Interviewer: How does a nanobody grip the exposed face of a β-sheet, where greasy side chains lie among polar and charged ones? That is the problem posed by this site on the ATP synthase epsilon chain from Actinomycetes.

The target sequence: MAEIAAQLVSVERPLWVGTATSVTAQTTEGEIGVLPGHEPLLGQLVENGVVTIRTNTGEKLVAAVQGGFLSVSSEKITILADSATWASEVNVADAESRKQSAETEHDKAVAESELRAVKRMEA

The starting nanobody: DVQLQASGGGSVQAGGSLRLSCVASQNVSTFLLLGWYRQVPGSQRERVALIFEDMIFYAGSVEGRFTISRDNAKNSIYLQMNNLKPEDSAVYYCRALLEEGYWGQGTQVTVSS

The predicted pose of the binder on its target:
Amino acid sequence: MAEIAAQLVSVERPLWVGTATSVTAQTTEGEIGVLPGHEPLLGQLVENGVVTIRTNTGEKLVAAVQGGFLSVSSEKITILADSATWASEVNVADAESRKQSAETEHDKAVAESELRAVKRMEA
Amino acid sequence: DVQLQASGGGSVQAGGSLRLSCVASQNVSTFLLLGWYRQVPGSQRERVALIFEDMIFYAGSVEGRFTISRDNAKNSIYLQMNNLKPEDSAVYYCRALLEEGYWGQGTQVTVSS
Repeated sequence: MAEIAAQLVSVERPLWVGTATSVTAQTTEGEIGVLPGHEPLLGQLVENGVVTIRTNTGEKLVAAVQGGFLSVSSEKITILADSATWASEVNVADAESRKQSAETEHDKAVAESELRAVKRMEA
Repeated sequence: DVQLQASGGGSVQAGGSLRLSCVASQNVSTFLLLGWYRQVPGSQRERVALIFEDMIFYAGSVEGRFTISRDNAKNSIYLQMNNLKPEDSAVYYCRALLEEGYWGQGTQVTVSS
């Protein structure tokens, strides 16, 4: 199975650059799994999605991602997010508190996305 | 510390053109991401155009009308805005990302019908 360069960057900070065997993302046209050799594409990420990266070392990396773009070329997979939080960096109690006390639908959905990313990481 | 200086805004009639400029205090080739956002009062800042490495991304509402470009010799990025519409009226901000993100001060664009 081939490997492909991949990166996860938000407009607030770069998160990860490495080599992947697969990337799964949620686009406005549906969830997509990208393997090395996938046809080129440019997709728009949903506002409260989850991205999963399987690295060439066998690690699973999961992030809550809010908006942005998925770009696939023959050489590279790029996730450019408006904002992103690693599942491993989520404080679950804090995210649950933010979900319960959220004053906007957006803030509630972000907290829910983070909790979903944690759950995906555990699965 | 990175400083970004945006300019080139102004008033123009619908169908007109403007070119925004953003000058950085350091070499723009060193940034991971460069781009333009805009904001209408009461709304969140909206992504307009981004350069990430050698990839360029446009908001759907401006694709075909706006062109982002970079001039490394002048440490600048530009936004050429053609066929302007009243809904393009906003404060435009430049954005740069290195290890952290930086915003320029905004420049007002006003498009009258």

Designer: It has to cover the greasy patches without stranding the charges. All structures and outcomes here come from computation, not measurement. Residues are numbered sequentially along each chain, without an antibody scheme, and each variant is compared with the template, the best design so far.

Interviewer: Take Leu33→Gly + Phe57→Leu. In the binder, Leu33 of CDR1 touches target Leu80, while Phe57 of CDR2 lies against target Leu42, Phe69, Ser71 and Leu80.

Designer: That variant is a poorer predicted binder, with no reliable pose. Both edits remove hydrophobic surface near target Leu80, which may explain it, but their effects can't be separated.

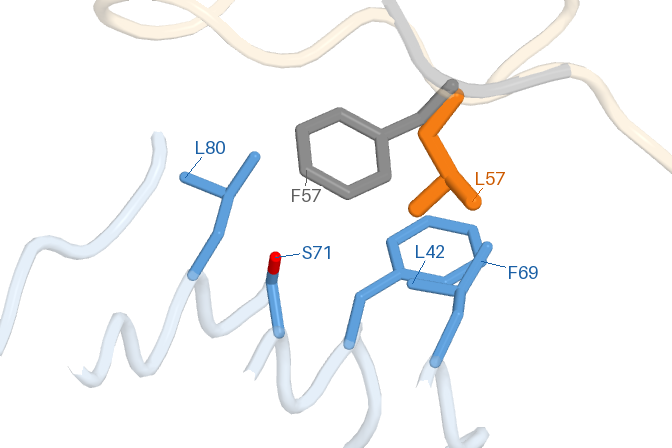
Phe57→Leu laid onto the template's pose by target Leu42, Phe69, Ser71 and Leu80, with the old side chain gray, the new one orange and target residues blue. Each close-up shows one of several predicted models, with close polar atoms joined by dashes; the discussion ignores those that don't recur across predictions.

Interviewer: What about Phe57→Met + Leu97→Tyr? Leu97, in CDR3, rests on target Pro14.

Designer: The calculation disfavors it, and the pose shifts. Met57 touches target Gln44 and Phe69, while Tyr97 hydrogen-bonds to target Gln7 and meets Val9. A flexible methionine may be a poor substitute for a broad, flat ring.

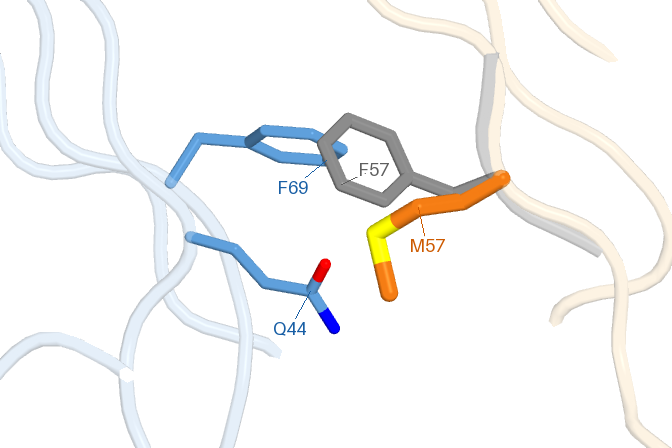
Phe57→Met near target Gln44 and Phe69, with the old binder laid onto the new pose.

Interviewer: And Leu33→Val alone, at that contact with target Leu80?

Designer: It is a better predicted binder and becomes the template. Val33 keeps target Leu80 and adds Val11. Binder Tyr37 gains a hydrogen bond to target Asp82, and binder Arg47 a salt bridge to target Glu47, although binder Arg95 loses its bond to the target's Val11 backbone. The shorter side chain perhaps lets the surfaces settle together differently.

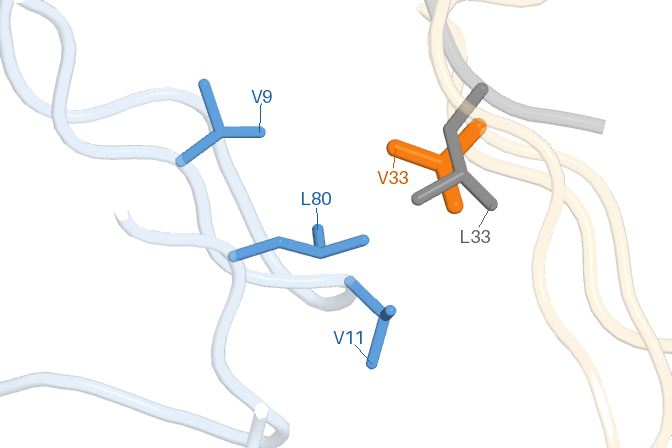
Leu33→Val beside target Val9, Val11 and Leu80.

Interviewer: Next is Phe57→Tyr + Tyr58→Gln. Phe57 covers the patch around target Phe69, which Tyr58 only grazes.

Designer: This is strongly disfavored by the calculation, and no dependable pose emerges. The added hydroxyl might be awkward against a greasy patch, or Tyr58 might be needed to support CDR2.

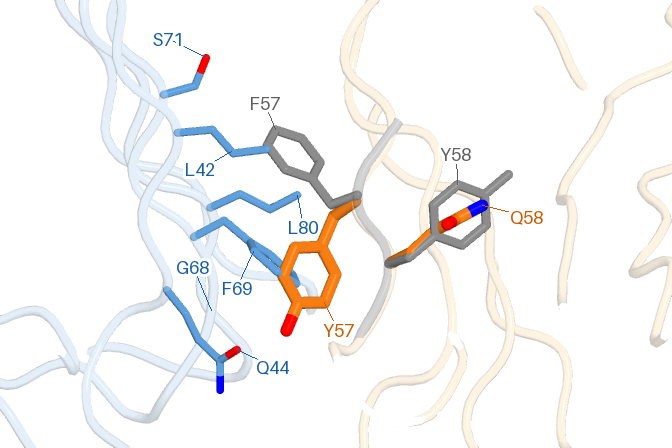
Phe57→Tyr + Tyr58→Gln laid onto the template's pose near target Leu42, Phe69, Ser71 and Leu80.

Interviewer: How does Tyr58→Leu + Leu97→Ile fare? In this template, Leu97 lies along the target from Val11 to Pro14.

Designer: It is a much poorer predicted binder, again without a trustworthy pose. Isoleucine branches next to the backbone and may fit that stretch badly, but Tyr58 is replaced too.

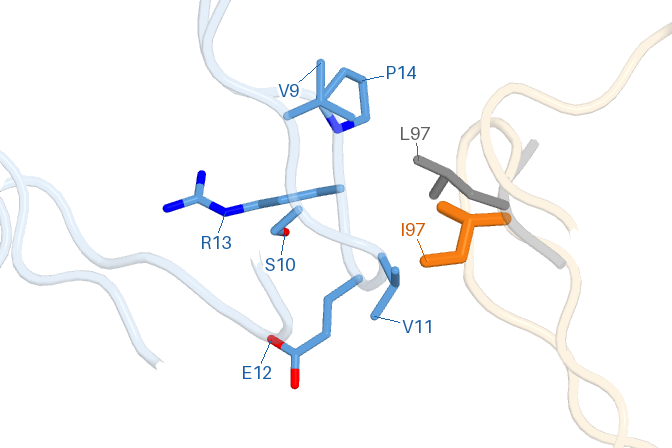
Leu97→Ile laid onto the template's pose along target Val9 to Pro14.

Interviewer: Glu53, in CDR2, forms a salt bridge with target Lys76. What does Glu53→Asp do?

Designer: The calculation strongly disfavors it. Asp53 has no lasting target contact, and the pose shifts, taking binder Leu32 off target Pro14. The charge is unchanged, so the likely problem is reach: aspartate is one methylene shorter.

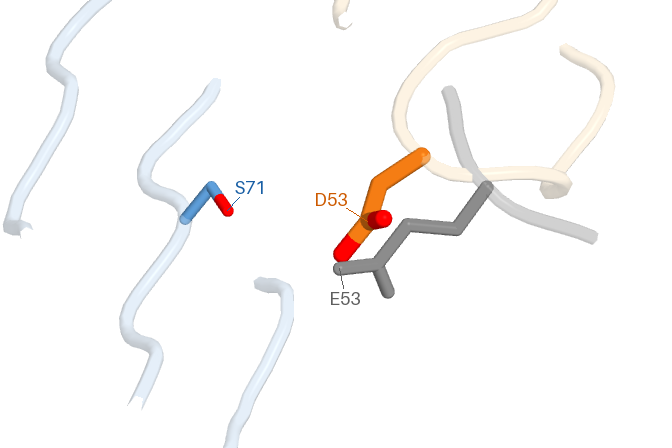
Glu53→Asp near target Ser71, with the old binder laid onto the new pose.

Interviewer: And the same shortening in CDR3, Glu99→Asp, where the glutamate just brushes target Pro14?

Designer: Predicted binding is essentially unchanged, and the template stays. Asp99 makes no persistent contact. With no salt bridge to preserve, length probably matters little here.

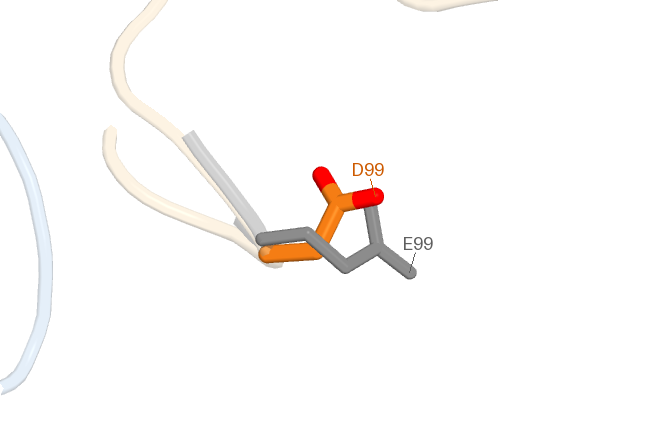
Glu99→Asp, with no target residue close enough to draw.

Interviewer: Consider Tyr58→Ala + Arg95→Tyr. Tyr58 skims target Phe69, and Arg95, in CDR3, leans on target Val11.

Designer: The result is a poorer predicted binder. Tyr95 touches target Val11 and hydrogen-bonds to its backbone, but Ala58 has no steady partner. Binder Tyr37 loses target Asp82 and binder Arg47 loses target Glu47, so the local gain may be outweighed elsewhere.

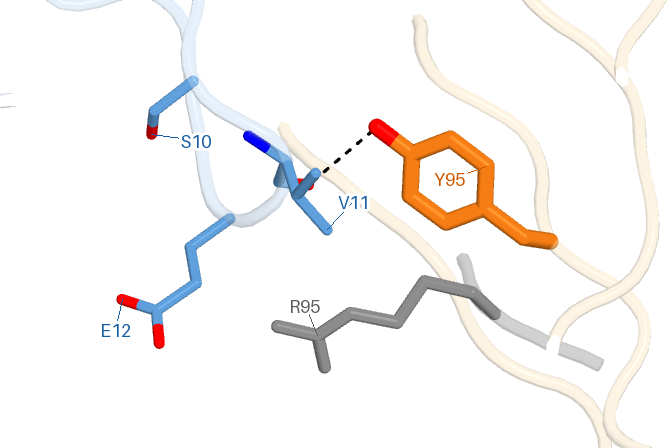
Arg95→Tyr beside target Ser10, Val11 and Glu12.

Interviewer: What happens with Phe52→Trp + Phe57→Trp? Phe52, in CDR2, covers target Gln7, Val9 and Thr78, and Phe57 the neighboring patch around Phe69.

Designer: That pair is heavily disfavored by the calculation, which finds no convincing pose. A flat sheet may offer too little room for one or both of the bulkier rings.

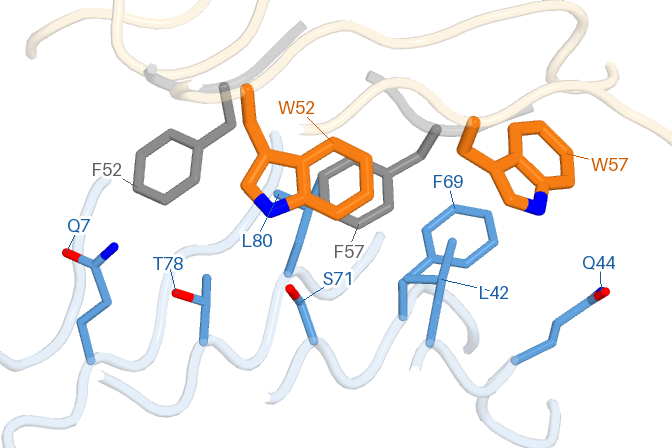
Phe52→Trp + Phe57→Trp near target Gln7, Leu42, Phe69, Thr78 and Leu80.

Interviewer: Then Leu32→Tyr + Phe52→Ile? Leu32, in CDR1, sits on target Pro14, and Phe52 on Gln7, Val9 and Thr78.

Designer: A far poorer predicted binder results, in a different pose. Tyr32 lands on target Thr78, and Ile52 on target Leu42 and Phe69. Both leave their original partners, suggesting that the new shapes together don't fit the old arrangement.

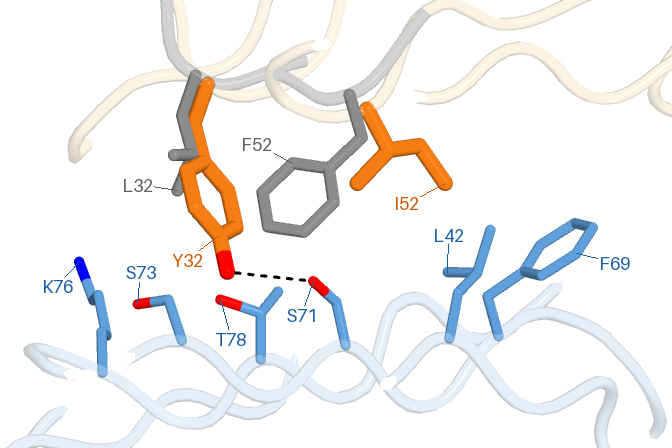
Leu32→Tyr + Phe52→Ile near target Leu42, Phe69 and Thr78, with the old binder laid onto the new pose.

Interviewer: What of Arg95→Val by itself, where the arginine lies against target Val11?

Designer: It is disfavored by the calculation. Val95 hardly reaches target Val11, and binder Leu50 loses that residue too, while binder Met55 leaves target Thr78. Arginine's long aliphatic stem probably provides packing that a short side chain cannot.

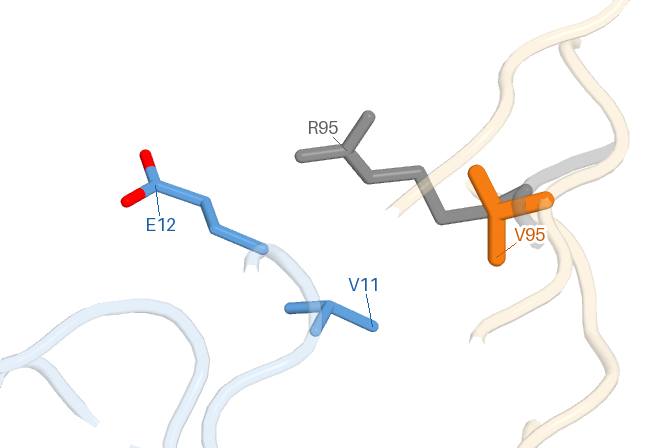
Arg95→Val near target Val11 and Glu12.

Interviewer: Now Leu50→Thr + Arg95→Ile. Both old residues touch target Val11, and Leu50, in CDR2, also meets target Leu80.

Designer: This one is a much poorer predicted binder. The pose shifts, leaving Thr50 glancing off target Phe69 and Ile95 scarcely touching Val11. Binder Phe52 also comes away from target Gln7 and Val9. Thinning the cover over Val11 from both sides plausibly lets the binder slide.

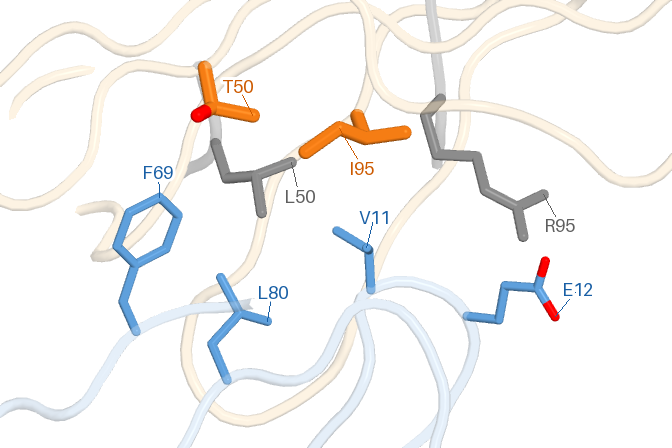
Leu50→Thr + Arg95→Ile near target Val11, Glu12, Phe69 and Leu80.

Interviewer: How about Phe57→Asn + Leu97→Tyr? The old residues cover the target's Phe69 patch and its Val11 to Pro14 stretch, respectively.

Designer: The calculation disfavors it by a wide margin, and the pose is different. Asn57 retains only target Phe69, while Tyr97 again bonds to target Gln7 and touches Val9. That hydrogen bond probably can't make up for the packing given up.

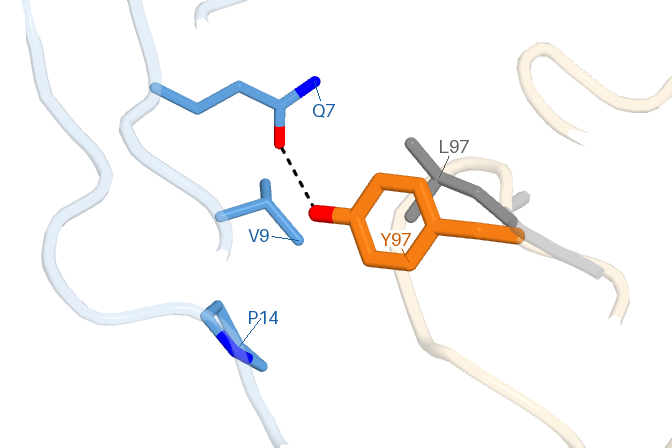
Leu97→Tyr near target Gln7, Val9 and Pro14, with the old binder laid onto the new pose.

Interviewer: And Phe52→Leu + Ile56→Thr? Phe52 lies over target Gln7, Val9 and Thr78, whereas Ile56 has no regular target contact.

Designer: The calculation favors this variant, so both edits enter the template. Leu52 touches target Leu80, and binder Leu32 picks up target Val9, though binder Arg47 loses target Glu47. Thr56 still has no steady partner. The contacts don't clearly explain the gain, and neither edit can claim it alone.

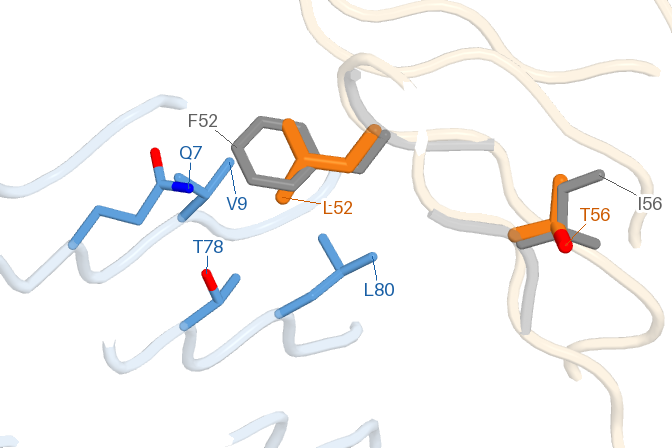
Phe52→Leu + Ile56→Thr with target Gln7, Val9, Thr78 and Leu80.

Interviewer: Leu98, in CDR3, makes only slight contact with target Pro14. What about Leu98→Tyr?

Designer: It is a far poorer predicted binder. Tyr98 holds no stable contact, while binder Leu52 gains target Val9. Those changes don't account for so large an effect.

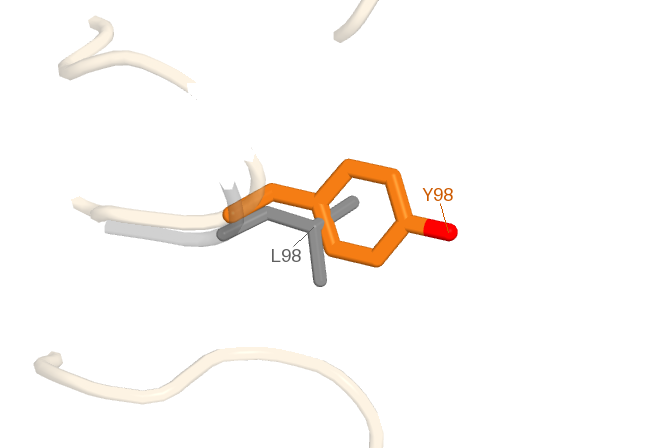
Leu98→Tyr, with no target residue close enough to draw.

Interviewer: Take Val33→Ile + Glu99→Asp. Val33 rests against target Leu80, and Glu99 grazes target Pro14.

Designer: That is strongly disfavored by the calculation. Ile33 touches target Val9, Val11 and Leu80, yet binder Tyr37 loses its hydrogen bond and packing with target Asp82. Since Glu99→Asp is neutral on an earlier template, suspicion falls on Ile33, whose extra carbon may prop the surfaces apart.

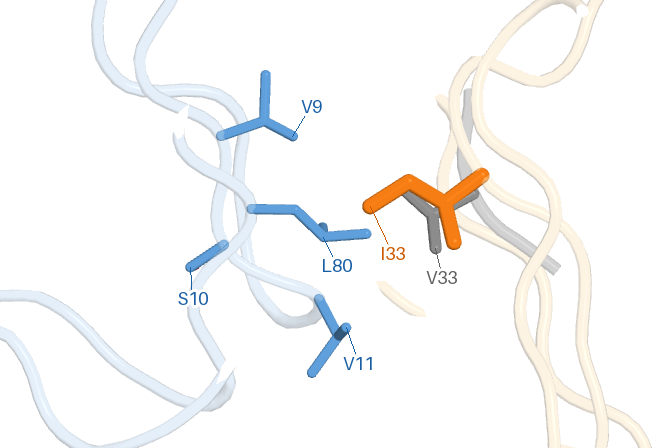
Val33→Ile beside target Val9, Ser10, Val11 and Leu80.

Interviewer: And Val33→Ile + Leu52→Phe, where both old residues touch target Leu80?

Designer: It too is a much poorer predicted binder. Phe52 regains target Gln7, Val9 and Thr78, and Ile33 spreads as before, but binder Tyr37 again stops packing against target Asp82. Isoleucine is common to both variants, which strengthens the suspicion that it fits badly.

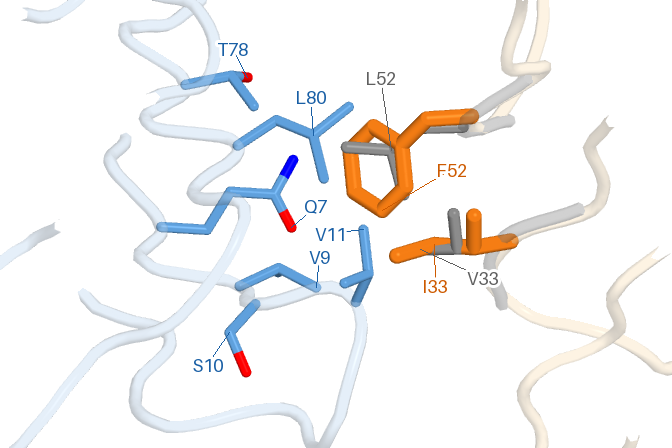
Val33→Ile + Leu52→Phe with target Gln7, Val9, Val11, Thr78 and Leu80.

Interviewer: What follows from Glu53→Gln + Arg95→Ile? Glu53 pairs with target Lys76, and Arg95 lies on target Val11.

Designer: The calculation heavily disfavors it, and the pose shifts. Gln53 hydrogen-bonds to target Ser71 instead, and Ile95 barely reaches Val11. Glutamine has glutamate's length without its charge, so the lost salt bridge may contribute, alongside the shortening at 95.

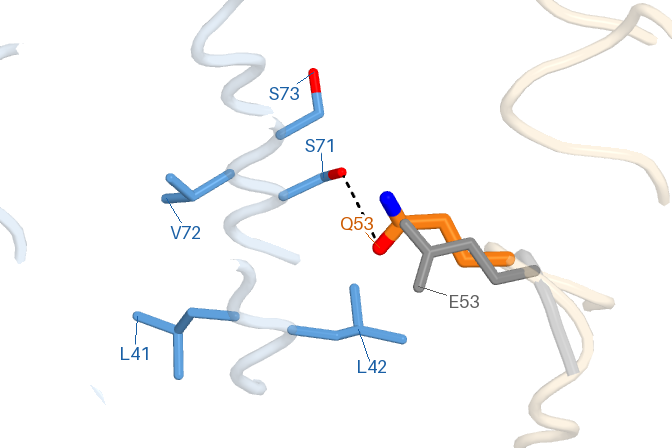
Glu53→Gln near target Leu42, Ser71 and Ser73, with the old binder laid onto the new pose.

Interviewer: Consider Leu52→Tyr + Gly101→Val. Leu52 touches target Leu80, and Gly101, in CDR3, makes a backbone-to-backbone hydrogen bond with target Glu12.

Designer: This is a better predicted binder and becomes the template. Tyr52 covers target Gln7, Val9 and Thr78 and hydrogen-bonds to Gln7, while Val101 only brushes target Val11 and Glu12. Binder Val33 loses target Leu80, and binder Tyr37 loses target Asp82. A ring with a polar tip may suit this mixed patch, though the credit can't be divided between the edits.

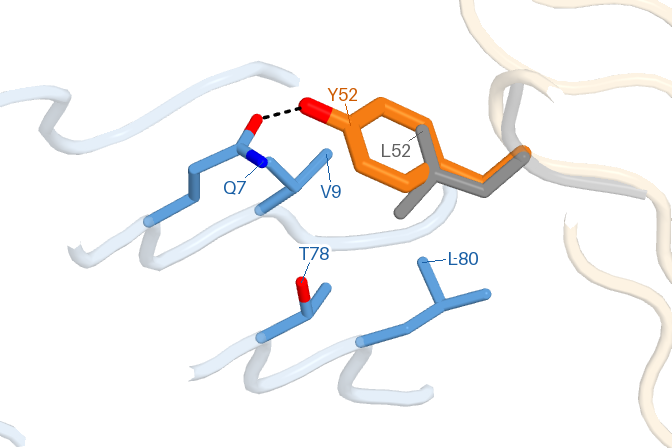
Leu52→Tyr with target Gln7, Val9, Thr78 and Leu80.

Interviewer: Which design is best overall?

Designer: That last variant, which carries Leu33→Val + Phe52→Tyr + Ile56→Thr + Gly101→Val relative to the start. It is a far better predicted binder than the starting nanobody, and its interface is modelled with confidence.

Its sequence: DVQLQASGGGSVQAGGSLRLSCVASQNVSTFLVLGWYRQVPGSQRERVALIYEDMTFYAGSVEGRFTISRDNAKNSIYLQMNNLKPEDSAVYYCRALLEEVYWGQGTQVTVSS

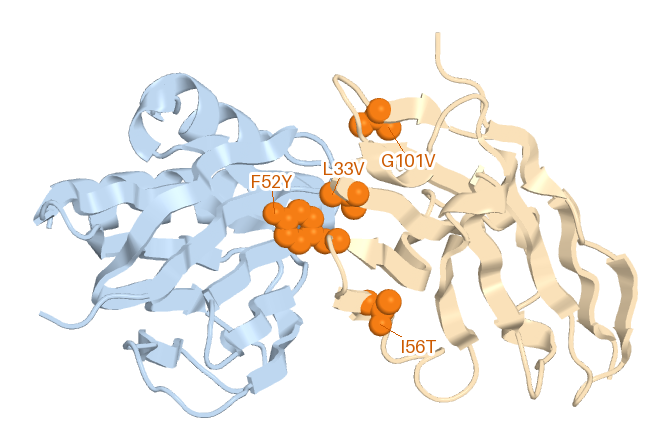
The final complex, with the target pale blue, the binder pale orange and side chains that differ from the start as orange spheres.

Interviewer: So what does this target want from a binder?

Designer: The predictions favor hydrophobic cover of the right size. Binder Phe57 lies over target Leu42, Phe69, Ser71 and Leu80, and every variant replacing it fares worse, though always with a second edit. Binder Leu50 covers target Val11 and Leu80, while binder Leu32 and Leu97 meet the target's Glu12 to Pro14 stretch. Position 33 does best with a compact valine. Position 52 accepts phenylalanine or leucine, with tyrosine in the best design, bonding to target Gln7.

Around that core, they favor long, charged side chains: binder Glu53 reaching target Lys76, Arg47 pairing with target Asp82, and Arg95 lying on target Val11 and bonding to its backbone.

They argue against shortening Glu53 or Arg95 and against tyrosine at 98, and less directly against isoleucine at 33 or paired tryptophans at 52 and 57. An added contact alone is no assurance of better predicted binding, because the rest of the interface can move in response.